An antibody Fv against a HigA family antitoxin

The target is a HigA family addiction module antitoxin from Desulfovibrionaceae, possibly a single domain of the protein.

Target sequence: MCAAIHPGEILREEYMAPLGLSANAFAIALGIPATRIHEILHEKRGVSTDTAMRLARYFGTDMEMWINLQAQYEACLLKRGRSSCGSSRIGLYRLPFSSYGKV

Starting heavy and light variable domains: VH: QVQLVESGPALVKPTQTLTLTCSFSGFSLVEQAFIISWIRQPPGKALEWLALIATGDKKTYSSSLKTRLTISKDTSKSQVVLTMTNMDPVDTATYYCARMQFPNLFSKFGLDLWGRGTLVTVSS VL: QPVLTQPPSASGTPGQRVTISCSGSSSNIGDYYVSWYQQVPGTAPKLLIYGNSNRPSGVPDRFSGSKSATSASLAISGLQSEDEADYYCAAYDRKRIGDAVFGGGTKLTVL

The two are predicted to dock like this:
Amino acid sequence: MCAAIHPGEILREEYMAPLGLSANAFAIALGIPATRIHEILHEKRGVSTDTAMRLARYFGTDMEMWINLQAQYEACLLKRGRSSCGSSRIGLYRLPFSSYGKV
Amino acid sequence: QVQLVESGPALVKPTQTLTLTCSFSGFSLVEQAFIISWIRQPPGKALEWLALIATGDKKTYSSSLKTRLTISKDTSKSQVVLTMTNMDPVDTATYYCARMQFPNLFSKFGLDLWGRGTLVTVSS
Amino acid sequence: QPVLTQPPSASGTPGQRVTISCSGSSSNIGDYYVSWYQQVPGTAPKLLIYGNSNRPSGVPDRFSGSKSATSASLAISGLQSEDEADYYCAAYDRKRIGDAVFGGGTKLTVL
């Protein structure tokens, strides 16, 4: 069973906490709305390509690192959902977004 | 292209306060994450970590020296400043500033860019 | 006594392999990543190894690092005369909250 680790957990625990960054100060530094950052940190929003580019520039990482974290998270959720999906409802081929919460 | 340069007095009298400045070029303190540390090295002796400051203003000090040290930053000037009170001849050392880059936080520690250092002599 | 213990000196001849040890405890090397620094006399230290075994860009692959339990090791293969320098290990130490600690240093002589 794969571990469904949201990129927001990595951002929160491995980057922001060690630096003492608040979500609001971080959003200002990235030039994006604070609500987008808060939603990512609460694992309610994924990391888009635009967000990945901004994170990479700010932290000095590769953009692909963030993109791959997001893709691995989504792939893990699909693998879990495949074993449980019976095709009984429209849209159930994808996991509900709310089930992407903390694992 | 990224450079750190230490500046401050070459000579300090005992009991005086030392102020050291670490200046950055080729690196934006506003647009990029950073952790900057100060390290000293007495002549012929080992490296000793003193303090660090991070982007979100997290500060950490050597437990043995914390009552004498203050670290701050001025992002508009691209500077980090260290003060050390009550200087003594045993504090004679080369003082370095150094940066930790964050390509992968799994390392948690790695000073990938160092200044050339500045020698501070404490004598009466 | 330094929290991280290194031999005060090491030596080798060109082309040989030399290792430098760094002994710590569960509160530092046991729980935290190790980095290694090279300091040529009269110059600032340079990062050789971070995250126990990773080389930053520009460091030759003849430098390698490893960690086992509470000890770390720096290995230099294909020893060259320019490798003559002081070498330091470093790690965080949980018992000295907020403190990064350096080893006492090892002076490497190339014979």
């Amino acid at each position: 069973m794969c571990a469904a680790i949201h990129p927001g957990e990595i951002l929160r625990e491995e980057y922001m906490a060690p630096l003492g960054l608040s979500a609001n100060a971080f959003a200002i530094a990235l030039g994006i709305p604070a609500t987008r950052i808060h939603e990512i940190l609460h694992e309610k929003r994924g990391v888009s390509t635009d967000t990945a580019m901004r994170l990479a520039r700010y932290f000095g990482t590769d953009m692909e690192m963030w993109i791959n974290l997001q893709a691995q998270y989504e792939a893990c959720l699909l693998k879990r959902g495949r074993s449980s999906c019976g095709s009984s409802r429209i849209g159930l081929y994808r996991l509900p977004f709310s089930s992407y919460g903390k694992v | 292209q990224v450079q750190l340069v230490e500046s401050g007095p070459a000579l300090v009298k005992p009991t005086q306060t030392l102020t050291l400045t670490c200046s950055f070029s080729g690196f934006s303190l506003v647009e990029q994450a950073f952790i900057i540390s100060w390290i000293r090295q007495p002549p012929g002796k080992a490296l000793e970590w003193l303090a660090l400051i991070a982007t979100g203003d997290k500060k950490t000090y050597s437990s043995s020296l914390k009552t004498r040290l203050t670290i701050s930053k001025d992002t508009s000037k691209s500077q980090v400043v260290l003060t050390m009170t009550n200087m003594d001849p045993v504090d004679t050392a080369t003082y370095y500033c150094a940066r930790m880059q964050f390509p992968n936080l799994f390392s948690k520690f790695g000073l990938d860019l160092w200044g050339r250092g500045t020698l501070v002599t404490v004598s009466s | 006594q330094p929290v991280l213990t290194q031999p005060p000196s090491a030596s080798g001849t060109p082309g040989q392999r030399v290792t430098i040890s760094c002994s710590g405890s569960s509160s530092n090397i046991g729980d935290y990543y190790v980095s290694w620094y090279q300091q040529v006399p009269g110059t600032a230290p340079k990062l050789l190894i971070y995250g126990n075994s990773n080389r930053p860009s520009g460091v030759p692959d003849r430098f390698s690092g490893s960690k086992s339990a509470t000890s770390a090791s720096l290995a230099i293969s294909g020893l060259q005369s320019e490798d003559e320098a002081d070498y330091y290990c470093a790690a965080y130490d949980r018992k000295r909250i907020g403190d990064a600690v350096f080893g006492g240093g090892t002076k490497l002589t190339v014979l």

Residues are numbered sequentially along each chain, not by an antibody scheme. All structures are models, and every effect on binding is predicted from their interfaces rather than measured.

The starting design sits against helical parts of the target through its heavy-chain loops. In CDR-H1, heavy A33 forms a backbone hydrogen bond with target Y58 and rests against Y58 and F59. Target L19 meets heavy I35, A54 and F102 and shares a backbone hydrogen bond with heavy G56, while heavy T55 lies against target L21. In CDR-H3, heavy F102 and L105 both touch target Y15, and L105 also reaches E14. Each variant is built from, and compared with, the incumbent, the best design so far.

1. Heavy A54->T/L105->Y ranks better than the start. In CDR-H2, heavy T54 keeps alanine's contact with target L19 and adds a hydrogen bond to its backbone, a plausible benefit of a small hydroxyl-bearing side chain. The binder moves: heavy Y105 lies against target M65 instead of E14 and Y15, and light Y92 picks up target Y100. The gain cannot be divided between the substitutions, and both are carried forward.

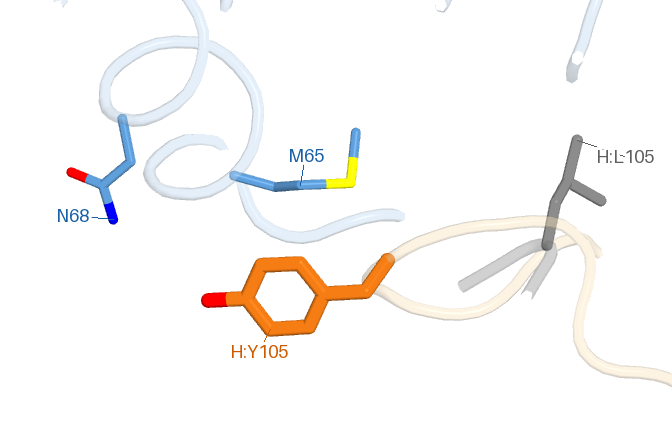
Heavy L105->Y near target M65 and N68, with the old binder overlaid on the new pose, the old side chain gray, the new one orange and target residues blue. In every panel, a dashed line is a polar contact in that particular model; some don't hold up in repeat predictions, and the text doesn't count them.

2. Heavy D57->Y/F106->I with light Y33->L ranks far worse. In the incumbent, heavy D57 only grazes target L19, heavy F106 rests on target Y93, and light Y33 in CDR-L1 rests on target V103. The variant cannot be placed reliably, so its contacts are unknown. Giving up two aromatic rings may cost useful surface, though the bulkier heavy 57 could also be responsible.

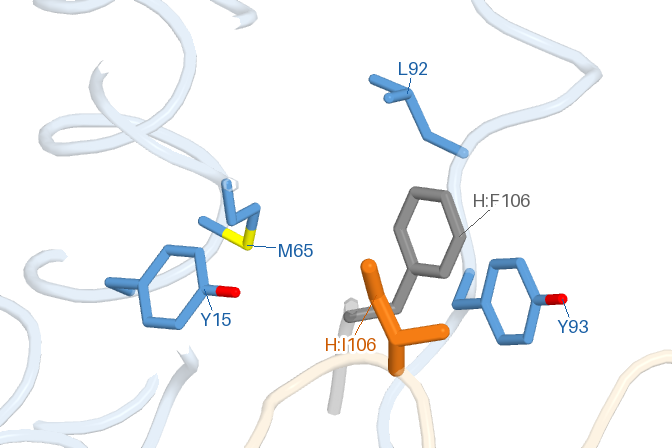
Heavy F106->I beside target Y15, M65, L92 and Y93.

3. Heavy K58->V with light R94->K/G98->L ranks far better. In CDR-L3, light L98 gains a contact with target Y100 that glycine lacked, and leucine is a natural partner for an aromatic ring. Heavy 58 stays marginal, brushing target P18 and L19 as either lysine or valine, and light 94 has no lasting contact in either form. As the binder resettles, heavy N104 hydrogen-bonds to the backbone of target E14 and heavy F106 gains target I10, while the heavy Y105 and light Y92 contacts from variant 1 fade. The benefit may lie in this new seating as much as in any one side chain. This variant becomes the incumbent.

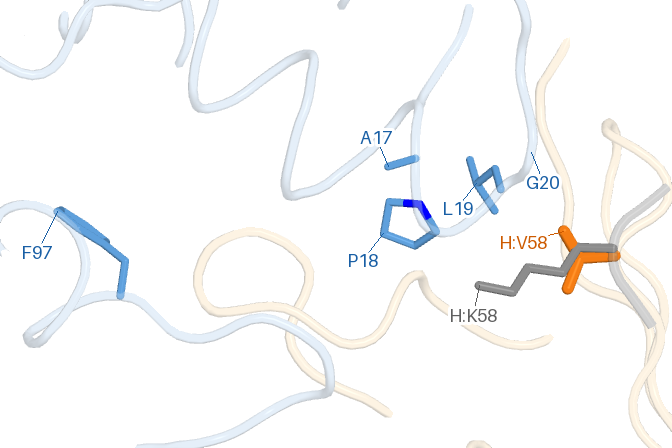
Heavy K58->V with target A17, P18, L19, G20 and F97.

4. Heavy N104->G with light D31->G/V34->I ranks worse. Heavy G104 loses the hydrogen bond to target E14 and only skims Y15 and M65. Light D31 lay against target K102 and bonded backbone to backbone with V103; glycine keeps neither contact. Light 34 stays off the interface. In the altered pose heavy Y105 finds target I10 and L69, but heavy S107 loses its hydrogen bond to target Y15 and light L98 leaves Y100. The glycines probably remove anchors and loosen both loops.

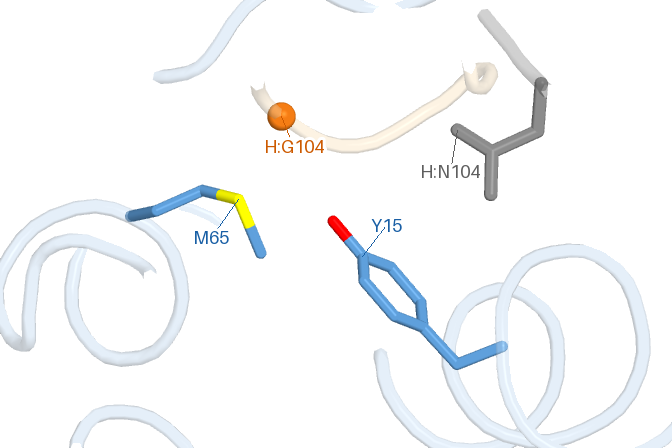
Heavy N104->G near target Y15 and M65, with the old binder overlaid on the new pose.

5. With heavy A33->V and light V34->I, the design ranks far worse. Heavy V33 retains alanine's contacts with target Y58 and F59 and adds L19, while light I34 again has no steady partner. The binder shifts, bringing heavy V58 and Y105 onto the target but pulling heavy N104 from target E14 and heavy F106 from I10. The branched valine may be too large for this spot, gaining a local contact at the expense of the CDR-H3 fit.

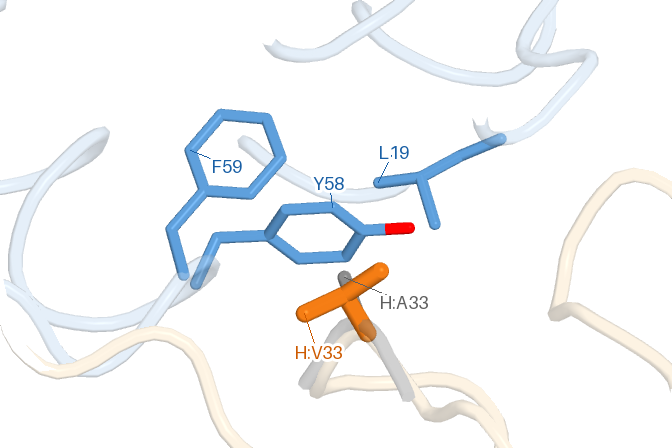
Heavy A33->V against target L19, Y58 and F59.

6. Heavy E31->T/A33->V also ranks far worse, and no dependable model of the complex emerges. Heavy E31 had only a glancing contact with target Y58. Since variants 5 and 6 share valine at heavy 33, it is the likelier cause, although it is never tested alone.

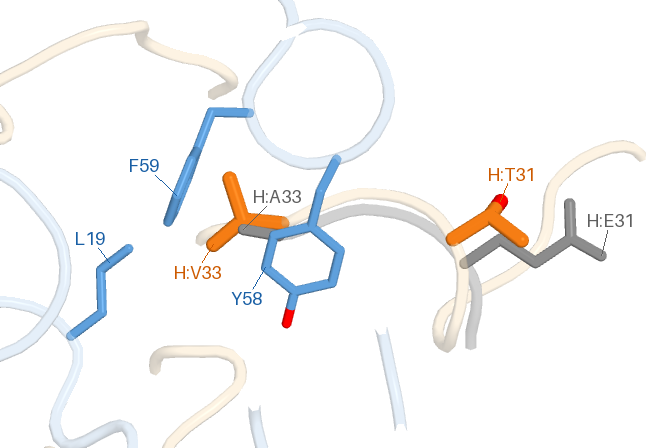
Heavy E31->T/A33->V with target L19, Y58 and F59.

7. Heavy F102->Y/Y105->R with light Y92->F ranks far worse. Heavy F102 sat among target Y15, L19 and F59, whereas tyrosine keeps only Y15, perhaps because its hydroxyl suits this greasy site poorly. Heavy R105 trades faint contacts with target F97 and S98 for a salt bridge to E14, and light F92 loses a slight touch on target Y100. The rearrangement also separates heavy F106 from target L69 and light L98 from Y100. The salt bridge evidently does not make up for the losses.

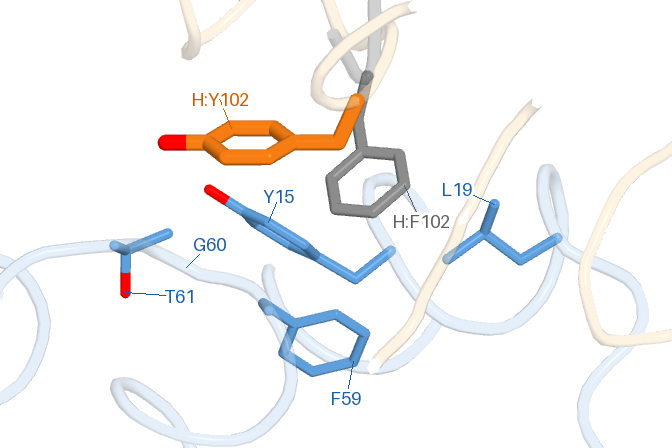
Heavy F102->Y with target Y15, L19, F59, G60 and T61.

8. The combination of heavy A33->P/P103->L and light Y92->I ranks far worse, with no trustworthy placement. Both heavy positions made backbone hydrogen bonds, A33 with target Y58 and P103 with target Y100 and G101, while light Y92 was peripheral. Proline at heavy 33 removes the amide hydrogen and restricts the backbone, and leucine at heavy 103 frees a backbone that proline constrained. Either could upset those bonds.

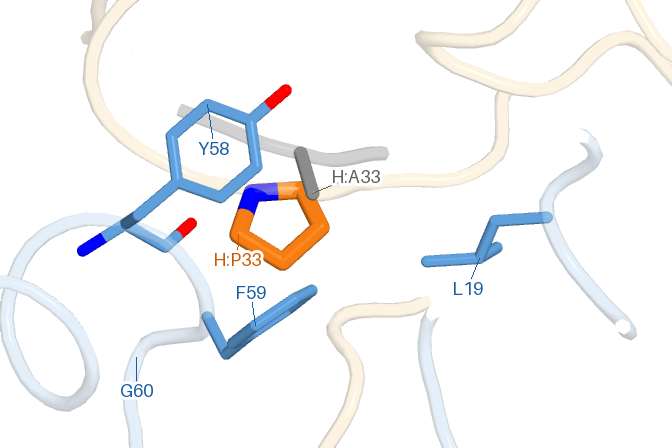
Heavy A33->P near target L19, Y58, F59 and G60, with the variant overlaid on the incumbent's pose.

9. Heavy S107->G with light D93->Y ranks worse. Glycine gives up serine's hydrogen bond to target Y15, and light 93 has no stable contact before or after. The binder moves, with heavy N104 leaving target E14 and heavy F106 leaving M65. This suggests that the serine helps hold its CDR-H3 neighbours in place, though an indirect effect of the light substitution remains possible.

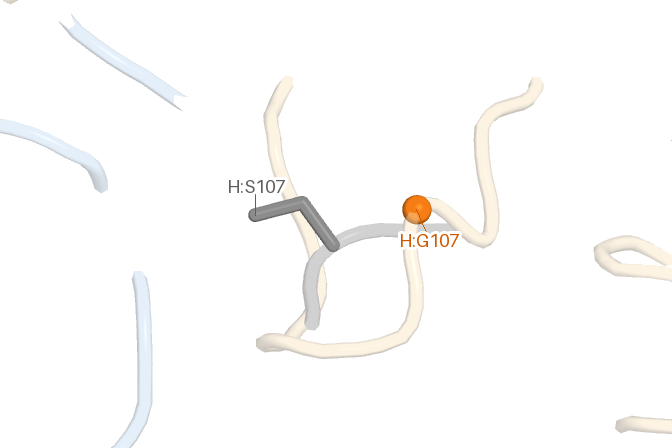
Heavy S107->G, with the old binder overlaid on the new pose and no target residue near enough to draw.

10. Pairing heavy D112->G with light D31->G gives a design that ranks far worse and cannot be positioned with confidence. Light D31 held target K102 and V103, and its negative charge plausibly suits the lysine. Heavy D112 had no persistent target contact, so any effect there is probably indirect, perhaps through the shape of the CDR-H3 base.

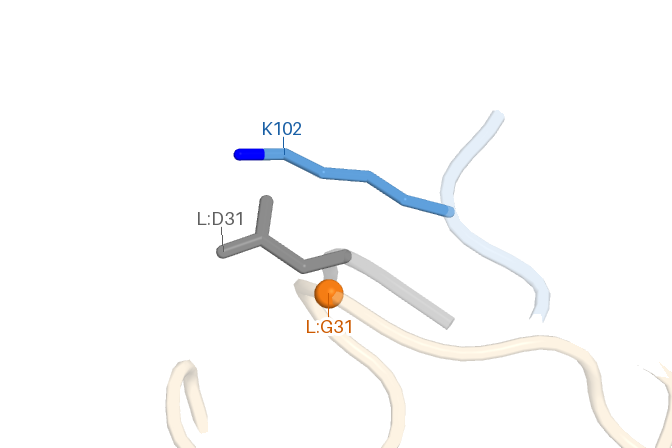
Light D31->G beside target K102, with the variant overlaid on the incumbent's pose.

11. Heavy F106->L with light Y32->R/Y92->S ranks worse. Heavy F106 spanned target I10, Y15, M65 and L69, light Y32 lay along target Y100, G101 and K102, and light Y92 just reached Y100. None of the replacements holds a contact. Heavy Y105 moves onto target I10, E14 and Y15, but heavy N104 and S107 lose their hydrogen bonds. Broad rings appear to suit these surfaces, and arginine may be unwelcome near target K102.

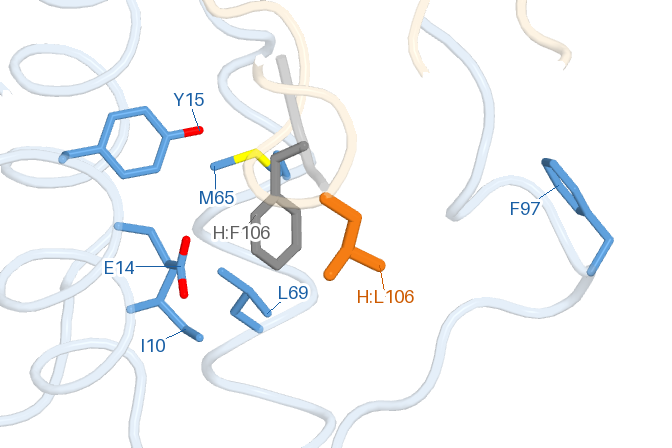
Heavy F106->L with target I10, E14, Y15, M65, L69 and F97.

12. Heavy V58->L/F102->E/S107->P ranks far worse and yields no reliable complex. Heavy V58 was only at the edge of the interface, so the other substitutions are stronger suspects. Glutamate would put a charge among target Y15, L19 and F59, and proline lacks serine's hydroxyl for bonding to Y15.

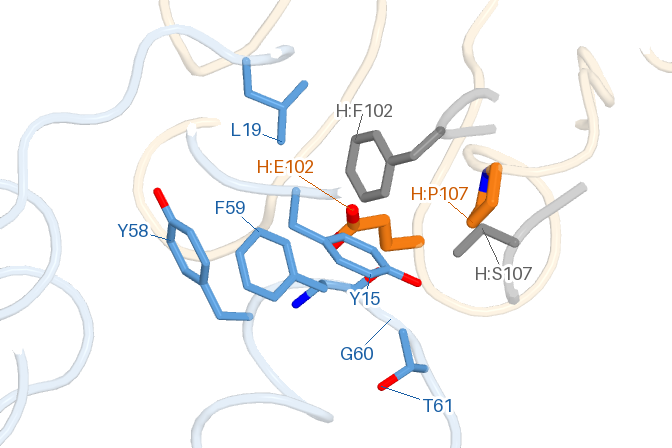
Heavy F102->E/S107->P near target Y15, L19, Y58 and F59, with the variant overlaid on the incumbent's pose.

13. For heavy N104->G/S107->Q with light Y32->S, the result ranks worse. Heavy G104 and Q107 merely brush target Y15 and E14, respectively, and both original hydrogen bonds disappear. Light S32 loses the tyrosine's hold on the target's C-terminal loop. Heavy Y105 gains target Y15 and L69, but heavy F106 slips off I10 and L69, and light L98 off Y100. Glutamine is polar like serine, yet may be too long to make the same bond.

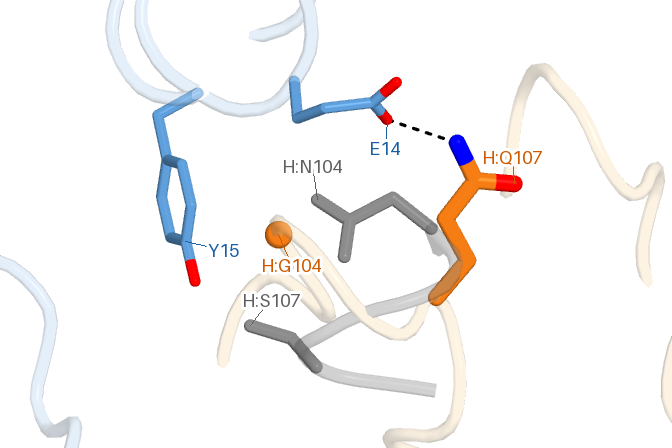
Heavy N104->G/S107->Q near target E14 and Y15, with the old binder overlaid on the new pose.

14. Heavy F102->Y/F106->I ranks far worse. Both residues leave their hydrophobic sites as the binder reorients: heavy Y102 ends up at target G60, and heavy I106 at target P18 and L19. The hydrogen bonds from heavy N104 and S107 go too. Together with variants 7 and 11, this suggests that the two phenylalanines seat the whole loop.

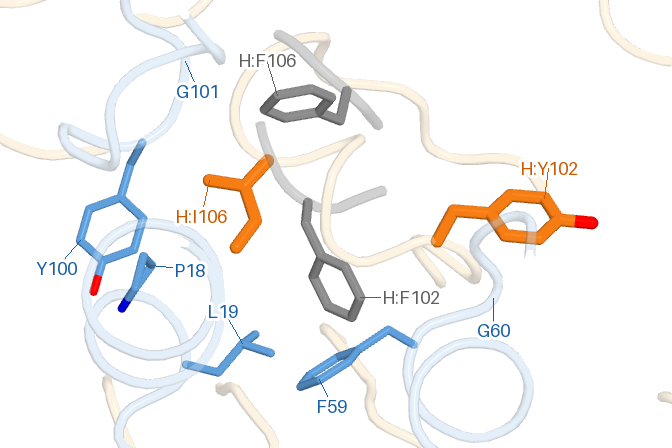
Heavy F102->Y/F106->I with target P18, L19, F59, G60, Y100 and G101, the old binder overlaid on the new pose.

15. Heavy Q32->I/F102->W ranks far worse, leaving the binding geometry uncertain. Heavy Q32 only skirted target R57 and Y58. Tryptophan may be too big for the space among target Y15, L19 and F59. With tyrosine and glutamate also appearing only in poorly ranked variants, heavy 102 seems selective for both size and nonpolar character.

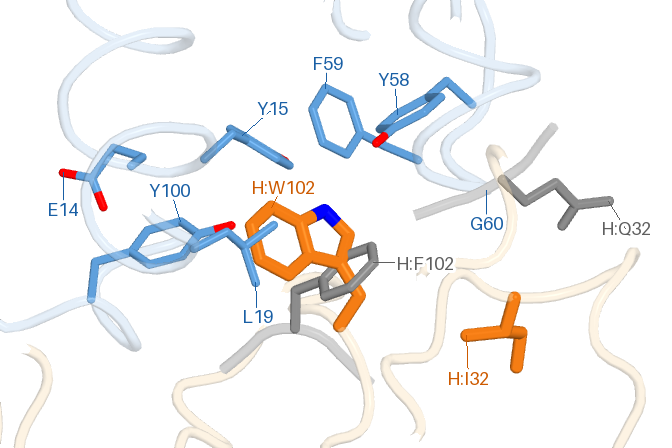
Heavy Q32->I/F102->W with target E14, Y15, L19, Y58, F59 and Y100.

The best design overall is variant 3, which ranks far better than the start and has a confidently predicted interface. It carries heavy A54->T/K58->V/L105->Y and light R94->K/G98->L.

Final sequences: VH: QVQLVESGPALVKPTQTLTLTCSFSGFSLVEQAFIISWIRQPPGKALEWLALITTGDVKTYSSSLKTRLTISKDTSKSQVVLTMTNMDPVDTATYYCARMQFPNYFSKFGLDLWGRGTLVTVSS VL: QPVLTQPPSASGTPGQRVTISCSGSSSNIGDYYVSWYQQVPGTAPKLLIYGNSNRPSGVPDRFSGSKSATSASLAISGLQSEDEADYYCAAYDKKRILDAVFGGGTKLTVL

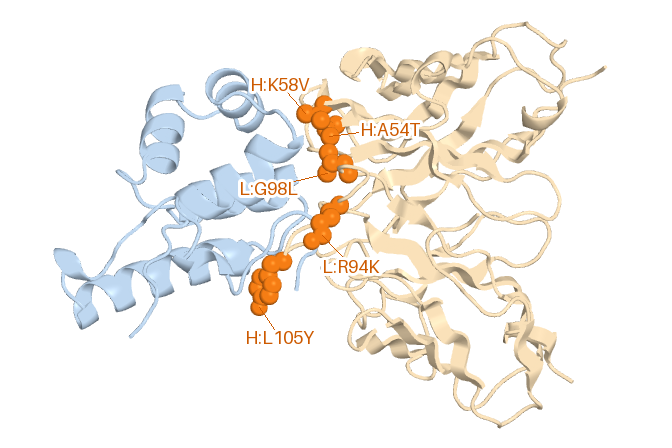
The whole final complex, with the target pale blue, the binder pale orange and side chains that differ from the start as orange spheres.

Because substitutions always come in groups, preferences at single positions are inferences. The predictions favor phenylalanine at heavy 102, among target Y15, L19 and F59, and at heavy 106, against target I10, Y15, M65 and L69. Around these they favor short polar side chains: heavy N104 for the backbone of target E14, heavy S107 for Y15, and heavy T54 for the backbone of L19, which heavy I35 and G56 also hold. Heavy 33 appears best kept as alanine beside target Y58 and F59. The target's C-terminal loop, Y100 to V103, is held by the backbone of heavy P103, the acidic light D31, the aromatic light Y32 and Y33, and the hydrophobic light L98.

The predictions argue against valine or proline at heavy 33, added polarity or bulk at heavy 102, smaller aliphatic residues at heavy 106, and glycine in place of the hydrogen-bonding residues. A new contact is not expected to improve binding if it unseats CDR-H3.